A binder for this site has to cover nonpolar side chains, including a tryptophan, a methionine and a proline, while living beside lysines and glutamates that are costly to take out of water. The site spans a helix and the adjoining loop of a recombinase domain-containing protein from Flavobacterium.

The target sequence, which may be one domain of the protein, is: MITARQRNKMKKVFKTGYSKDVQKLLAEKAIWNKKGMPFSNSYITHVFNGRNTNNDIEEAIIELYQKRLYEETKITLRRKEIFGKKQKTDRIRKN

The starting design is a 63-residue minibinder: NEDNPGAELSPEERAEIMRLLMIAMEAFMKRIKEQAGSLSPEEIERRMREFKRRNKRPMKMFF

Backbone model:
């Protein structure tokens, strides 16, 4: 489910210990393994690296990625509001 | 013959599961609080039952 291209993009945003943040999201969603336990950090890492497949974990990983991107965008926009110019939609990309 | 999951966990593992359960509870309560003005008492009760059902298994480990 997670492709090599997707993984490479997410690695640029994820920091050390991202699997603990994935556990937190799964807990917030009340998603536990079949024994009623949290999925281990190593199992989450295996799913991220494509060694295992788990739809709930994959969705949580993607959600964490989206949250990290959103927070980066917010910080960038906030700094521009404070220090001057703001980004427009479809800014001059590639230019 | 170990059907006592809590008894086989290291102290660190038990603390981590408890931490994650508290996170789940805090997230649920925060959502209820944020939406309390727009939720009927019946809807709040339904969400409480749903929360209990979803977290039944990990909670049973700490009876």
């Amino acid at each position: 489910m997670i492709t090599a291209r997707q993984r490479n993009k997410m690695k640029k945003v994820f920091k050390t210990g991202y699997s603990k943040d994935v556990q937190k999201l799964l807990a917030e969603k009340a998603i536990w393994n079949k024994k009623g336990m949290p999925f281990s950090n190593s199992y989450i890492t295996h799913v991220f690296n494509g060694r295992n497949t788990n739809n709930d974990i994959e969705e949580a990983i993607i959600e964490l990625y989206q949250k990290r991107l959103y927070e980066e965008t917010k910080i960038t926009l906030r700094r521009k509001e404070i220090f001057g110019k703001k980004q427009k939609t479809d800014r001059i990309r590639k230019n | 013959n170990e059907d006592n999951p809590g008894a086989e966990l290291s102290p660190e593992e038990r603390a981590e599961i408890m931490r994650l359960l508290m996170i789940a509870m805090e997230a649920f309560m925060k959502r209820i609080k944020e939406q309390a003005g727009s939720l009927s008492p019946e809807e709040i009760e339904r969400r409480m039952r749903e929360f209990k059902r979803r977290n039944k298994r990990p909670m049973k480990m700490f009876f």

All structures and outcomes here are computed, and none has been measured. At the start, the binder's first helix lies against the target helix and reaches the loop, while its second helix meets the loop around target W32. Each candidate is made from the best design so far, called the parent, and compared with it.

What does A24E do in the binder's first helix? Predicted binding is much weaker, and the parent stays. Binder A24 only grazes target A27 and E28, and with glutamate there the binder cannot be placed reliably. A likely reason is that a longer, negative side chain is crowded against the target helix, next to another acid.

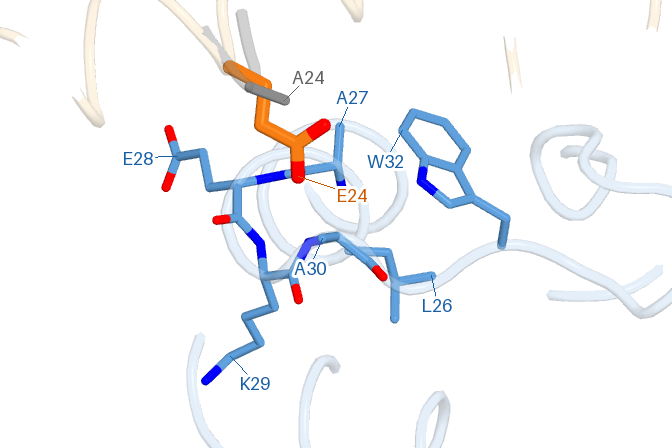
A24E is overlaid on the parent's pose near target A27, E28 and W32, with the old side chain gray, the new one orange and target residues blue. Dashes in these pictures mark polar contacts in a single prediction; the text follows the consensus of the predictions, so the two can differ.

How does N55H fare in the second helix? It ranks lower and is set aside. Binder N55 donates or accepts hydrogen bonds through a compact amide, and here it makes one with target W32. The histidine candidate has no dependable pose. Histidine can also hydrogen-bond, but its ring may be too bulky for this spot.

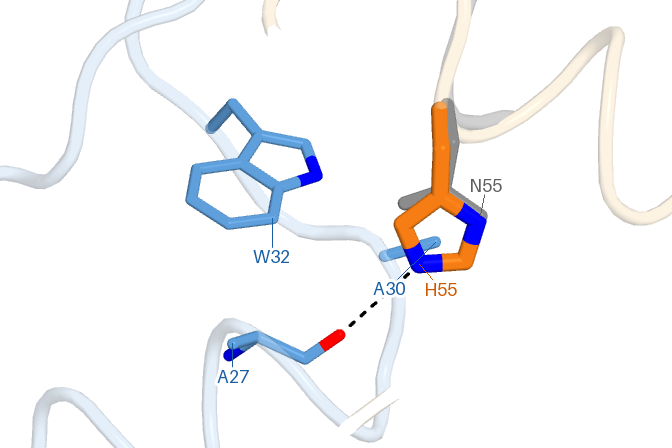
Binder N55H is shown with target A27, A30 and W32.

What if the second helix takes N55I and P58M together? The pair is predicted to be very harmful and is dropped. In the parent, N55 hydrogen-bonds to target W32, and P58 rests on target W32 and G36. The candidate's binding arrangement is uncertain. An isoleucine side chain cannot make that hydrogen bond, but either mutation could be responsible.

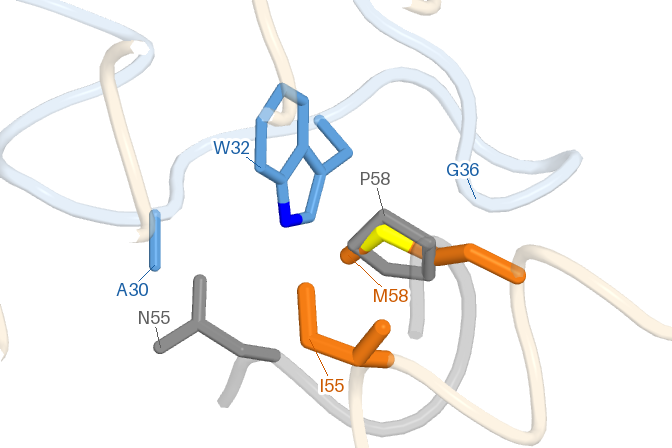
Binder N55I and P58M appear beside target A30, W32 and G36.

What comes of reversing a charge on the second helix with R54D? This is expected to hurt, so arginine stays. Binder R54 lies against target A30, whereas the aspartate candidate gives no trustworthy complex. Aspartate is short and a poor helix former, and its charge may be unwelcome in the neighbourhood of target E28.

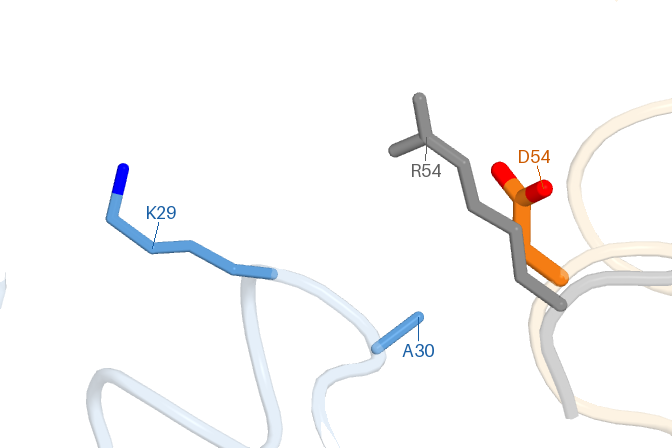
Binder R54D is drawn with target K29 and A30.

How does the longer acid, R54E, compare with the parent? It also ranks lower and is not kept. No reliable pose shows whether the contact with target A30 survives. Since glutamate suits helices well, the two results together point more toward charge than toward length or helix preference.

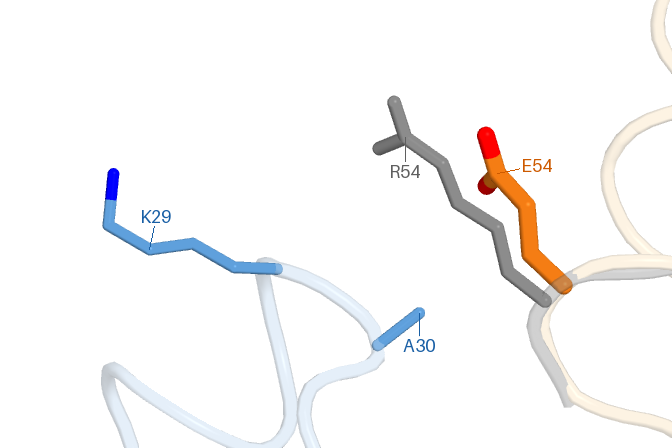
Target K29 and A30 accompany binder R54E.

What happens with L20R in the first helix? Predicted binding becomes far weaker, and leucine is retained. Binder L20 bridges target Q23 and A27 in the helix and target W32 and P38 in the loop. The arginine candidate finds no convincing placement, probably because it would have to bury a charge in a largely nonpolar patch.

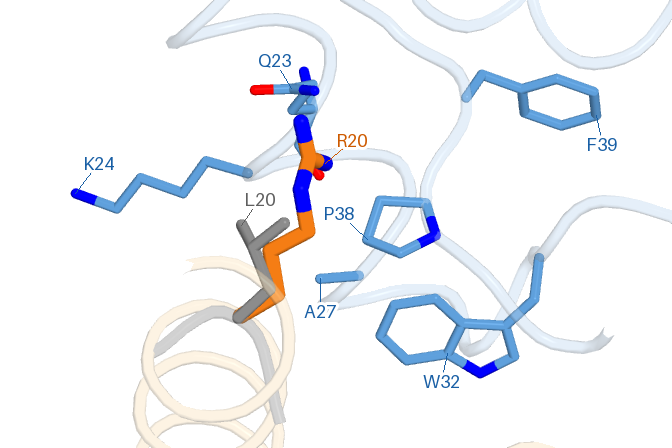
Binder L20R is overlaid on the parent's pose among target Q23, K24, A27, W32 and P38.

What is the effect of I17F with A27N, both in the first helix? The ranking hardly moves, and the parent stays. Binder I17 touches target M37 and P38, and F17 reaches target W32 as well. Binder N27 keeps the alanine's contact with target E28 and adds a hydrogen bond to its backbone. These added contacts bring no net gain, perhaps because a new hydrogen bond partly just replaces one to water, or because the two mutations offset each other.

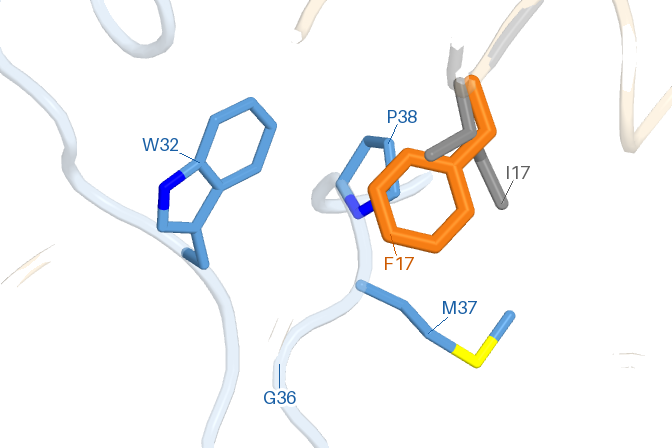
Binder I17F is shown near target W32, M37 and P38.

Does it matter if two second-helix arginines become neutral, through R54Q and R57Q? The pair is predicted to be harmless, but offers no advantage and is not carried forward. Binder Q54 still meets target A30, and its backbone hydrogen-bonds to target W32. Binder position 57 trades a hydrogen bond to the backbone of target K34 for contact with target G36, which binder P58 no longer touches. Tolerance of glutamine at 54 supports the idea that the acids suffer from their negative charge.

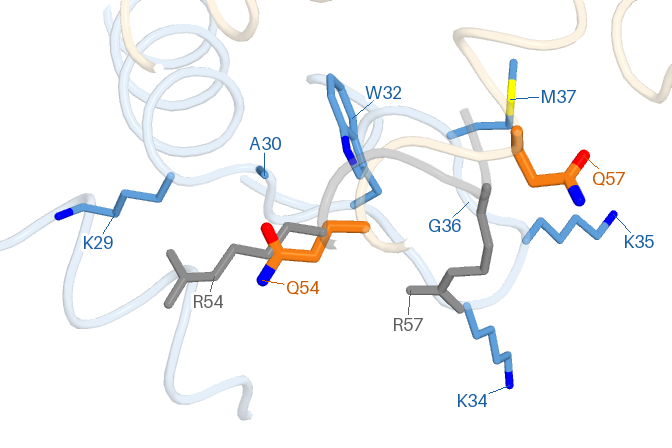
Binder R54Q and R57Q appear with target A30, W32, K34 and G36.

And if the same helix receives N55R and R57A? Predicted binding is weaker, so neither is kept. The parent's side chains hydrogen-bond to target W32 and the backbone of target K34, respectively, while the candidate's pose is too uncertain to read. Arginine may be too large at 55, and alanine has no polar side chain to offer at 57, but their effects cannot be separated.

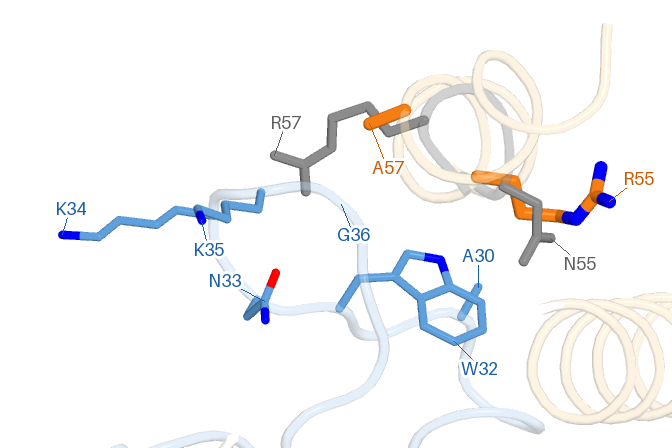
Binder N55R and R57A are drawn by target W32, K34, K35 and G36.

Where does N55T rank? It ranks higher and becomes the parent. The asparagine's hydrogen bond to target W32 gives way to a light touch of threonine on target A30 and W32. Around it, binder A24 now meets target W32, binder F51 meets target A30, and the backbone of binder R54 hydrogen-bonds to W32, although binder L20 loses contact with that tryptophan. The shorter side chain may let both helices settle more favorably on the loop.

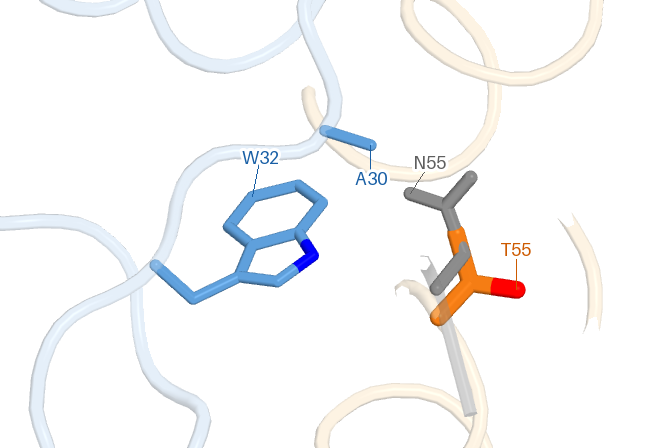
Binder N55T is shown with target A30 and W32.

What do M18F and R19T do together in the first helix? Predicted binding is much stronger, and both join N55T in the parent. Binder R19 sits close to target K20, positive against positive, whereas T19 has no persistent target contact. Neither methionine nor phenylalanine at 18 has one either. Elsewhere, binder L20 gains target K24, binder L21 leaves target W32, and binder R57 loses its bond to the backbone of target K34. Relief of charge repulsion is a plausible explanation, though M18F may contribute indirectly and neither mutation is tested alone.

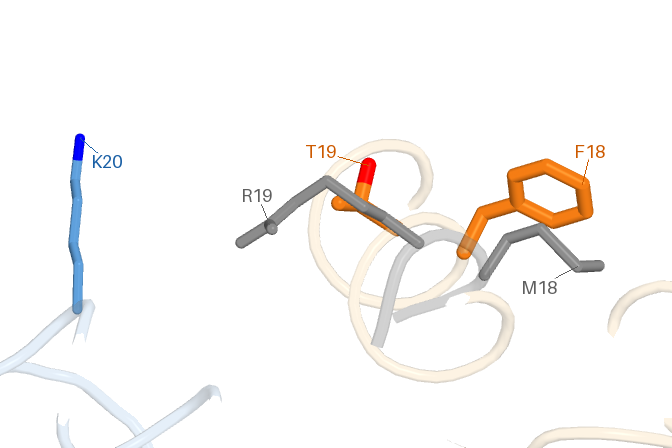
Binder M18F and R19T appear with target K20.

How does a mutation in each helix, R31N with R57Y, turn out? This candidate ranks far lower, leaving the parent in place. In the current parent, R31 hydrogen-bonds to the backbone of target E28, and R57 to the backbone of target K35. Both bonds disappear: N31 has no lasting contact, and Y57 keeps only the packing against target G36 and M37. Binder L20 also shifts from target K24 to W32, and binder A24 loses target A27. The missing bonds or the tyrosine's bulk could be at fault, and this pair alone cannot settle which.

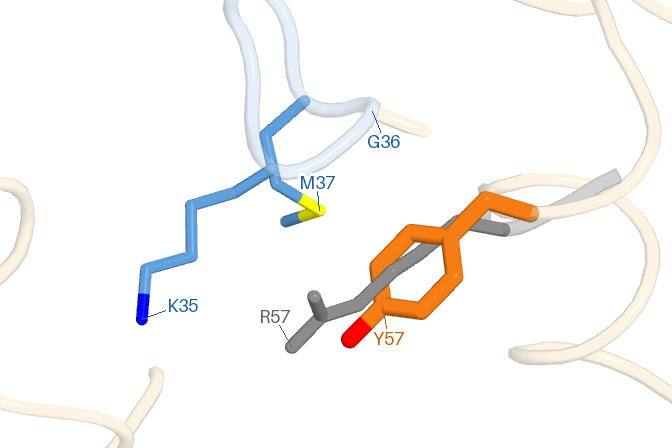
Binder R57Y is drawn beside target K35, G36 and M37.

What does an aromatic ring do in the first helix, with L20F? It is predicted to be very harmful, and L20 stays. The phenylalanine keeps the leucine's contacts with target Q23, K24, A27 and P38 and adds W32. Binder L21 and I23 gain target W32 and E28, respectively, but binder A24 loses target A27, binder F51 loses target A30, and binder R57 switches its hydrogen bond from the backbone of target K35 to that of K34. The ring seems to push the whole interface into a poorer fit, which suggests that shape matters here as well as hydrophobicity.

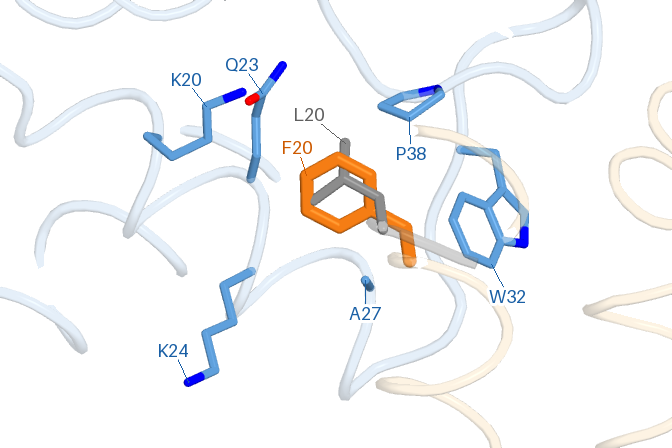
Binder L20F is shown among target Q23, K24, A27, W32 and P38.

What follows from P58L in the second helix? Predicted binding is stronger, and this candidate becomes the parent. Binder P58 touches only target W32, while leucine extends across target W32, M37 and P38. Binder R54 gives up its contact with target A30 and its backbone bond to W32. Fuller coverage of the nonpolar loop probably outweighs those losses, and replacing proline may also steady the helix.

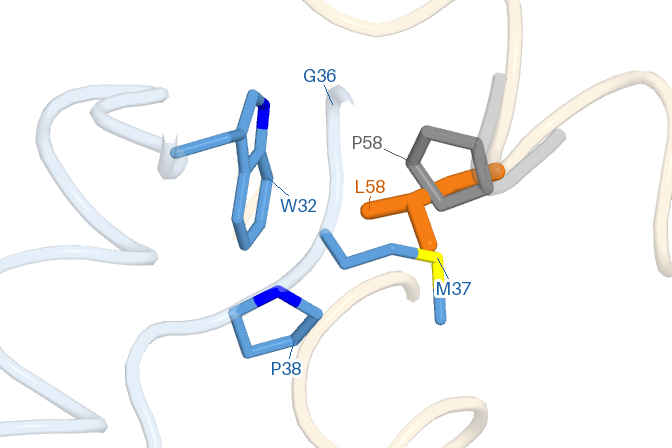
Binder P58L appears with target W32, G36, M37 and P38.

What does R31N do on its own? Predicted binding is essentially unchanged, and the parent keeps arginine. The hydrogen bond from the binder's first helix to the backbone of target E28 is lost, and N31 makes no regular contact in its place. That bond therefore looks dispensable. R57Y becomes the likelier cause of the large drop when the two are combined, although the parent now also carries P58L.

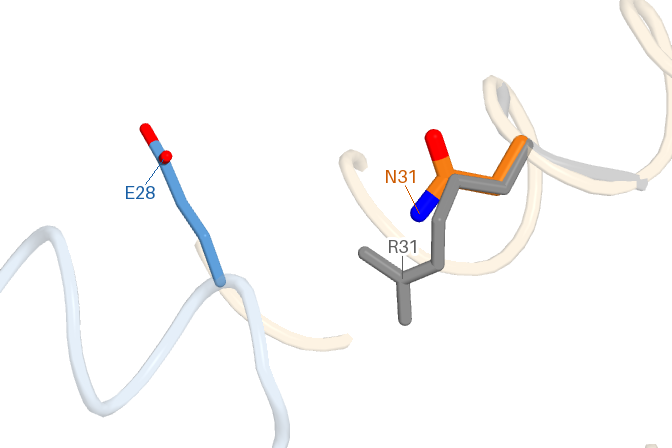
Binder R31N is drawn with target E28.

How does the second helix respond to R54P? The mutation is expected to hurt badly and is not adopted. In this parent, R54 only brushes target K29, A30, I31 and W32, yet the proline candidate has no reliable placement. With so little contact to lose, the likely cause is the backbone: proline lacks the amide hydrogen that a helix uses, and may distort the stretch carrying binder T55, R57 and L58.

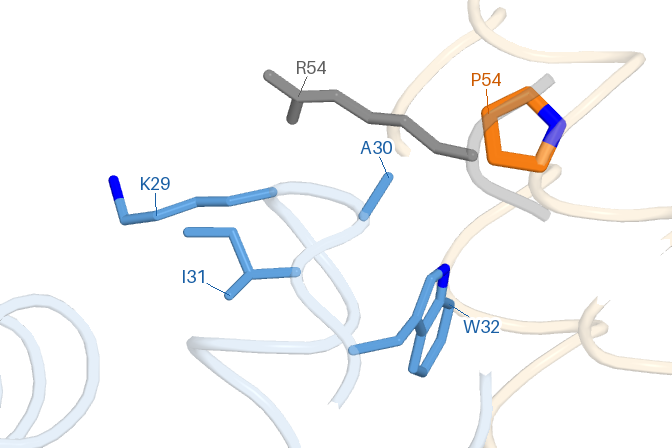
Binder R54P is overlaid on the parent's pose beside target K29, A30, I31 and W32.

The best design overall carries M18F, R19T, N55T and P58L. It ranks far higher than the start, and its interface is predicted with confidence.

Its sequence is: NEDNPGAELSPEERAEIFTLLMIAMEAFMKRIKEQAGSLSPEEIERRMREFKRRTKRLMKMFF

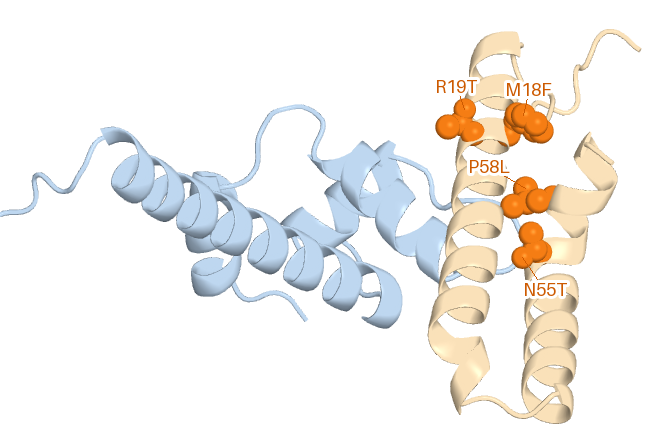
The whole final complex shows the target in pale blue, the binder in pale orange and the side chains that differ from the start as orange spheres.

The predictions favor a binder that covers the target loop's W32, M37 and P38 with nonpolar side chains. Binder L58 spans that patch, helped by I17 and M61, while binder F51 covers target A30. Against the target helix, they favor leucine at binder position 20 over arginine or phenylalanine, and a small alanine at 24 over glutamate. At binder position 55 they favor a compact polar residue, with threonine the best of those tried. In the final model it both packs against target W32 and hydrogen-bonds to it.

At the edges, the predictions favor compatible charges. Binder E16 forms a salt bridge with target K20, and the best design has a neutral residue at 19, introduced together with F18. Arginine at binder position 57 reaches the loop's backbone, though glutamine appears tolerated and tyrosine is suspect. Binder position 31 accepts asparagine as readily as arginine, whereas acids and proline are best avoided at 54. Across the site, side chains that fit the available space are favored over those that merely touch more of the target.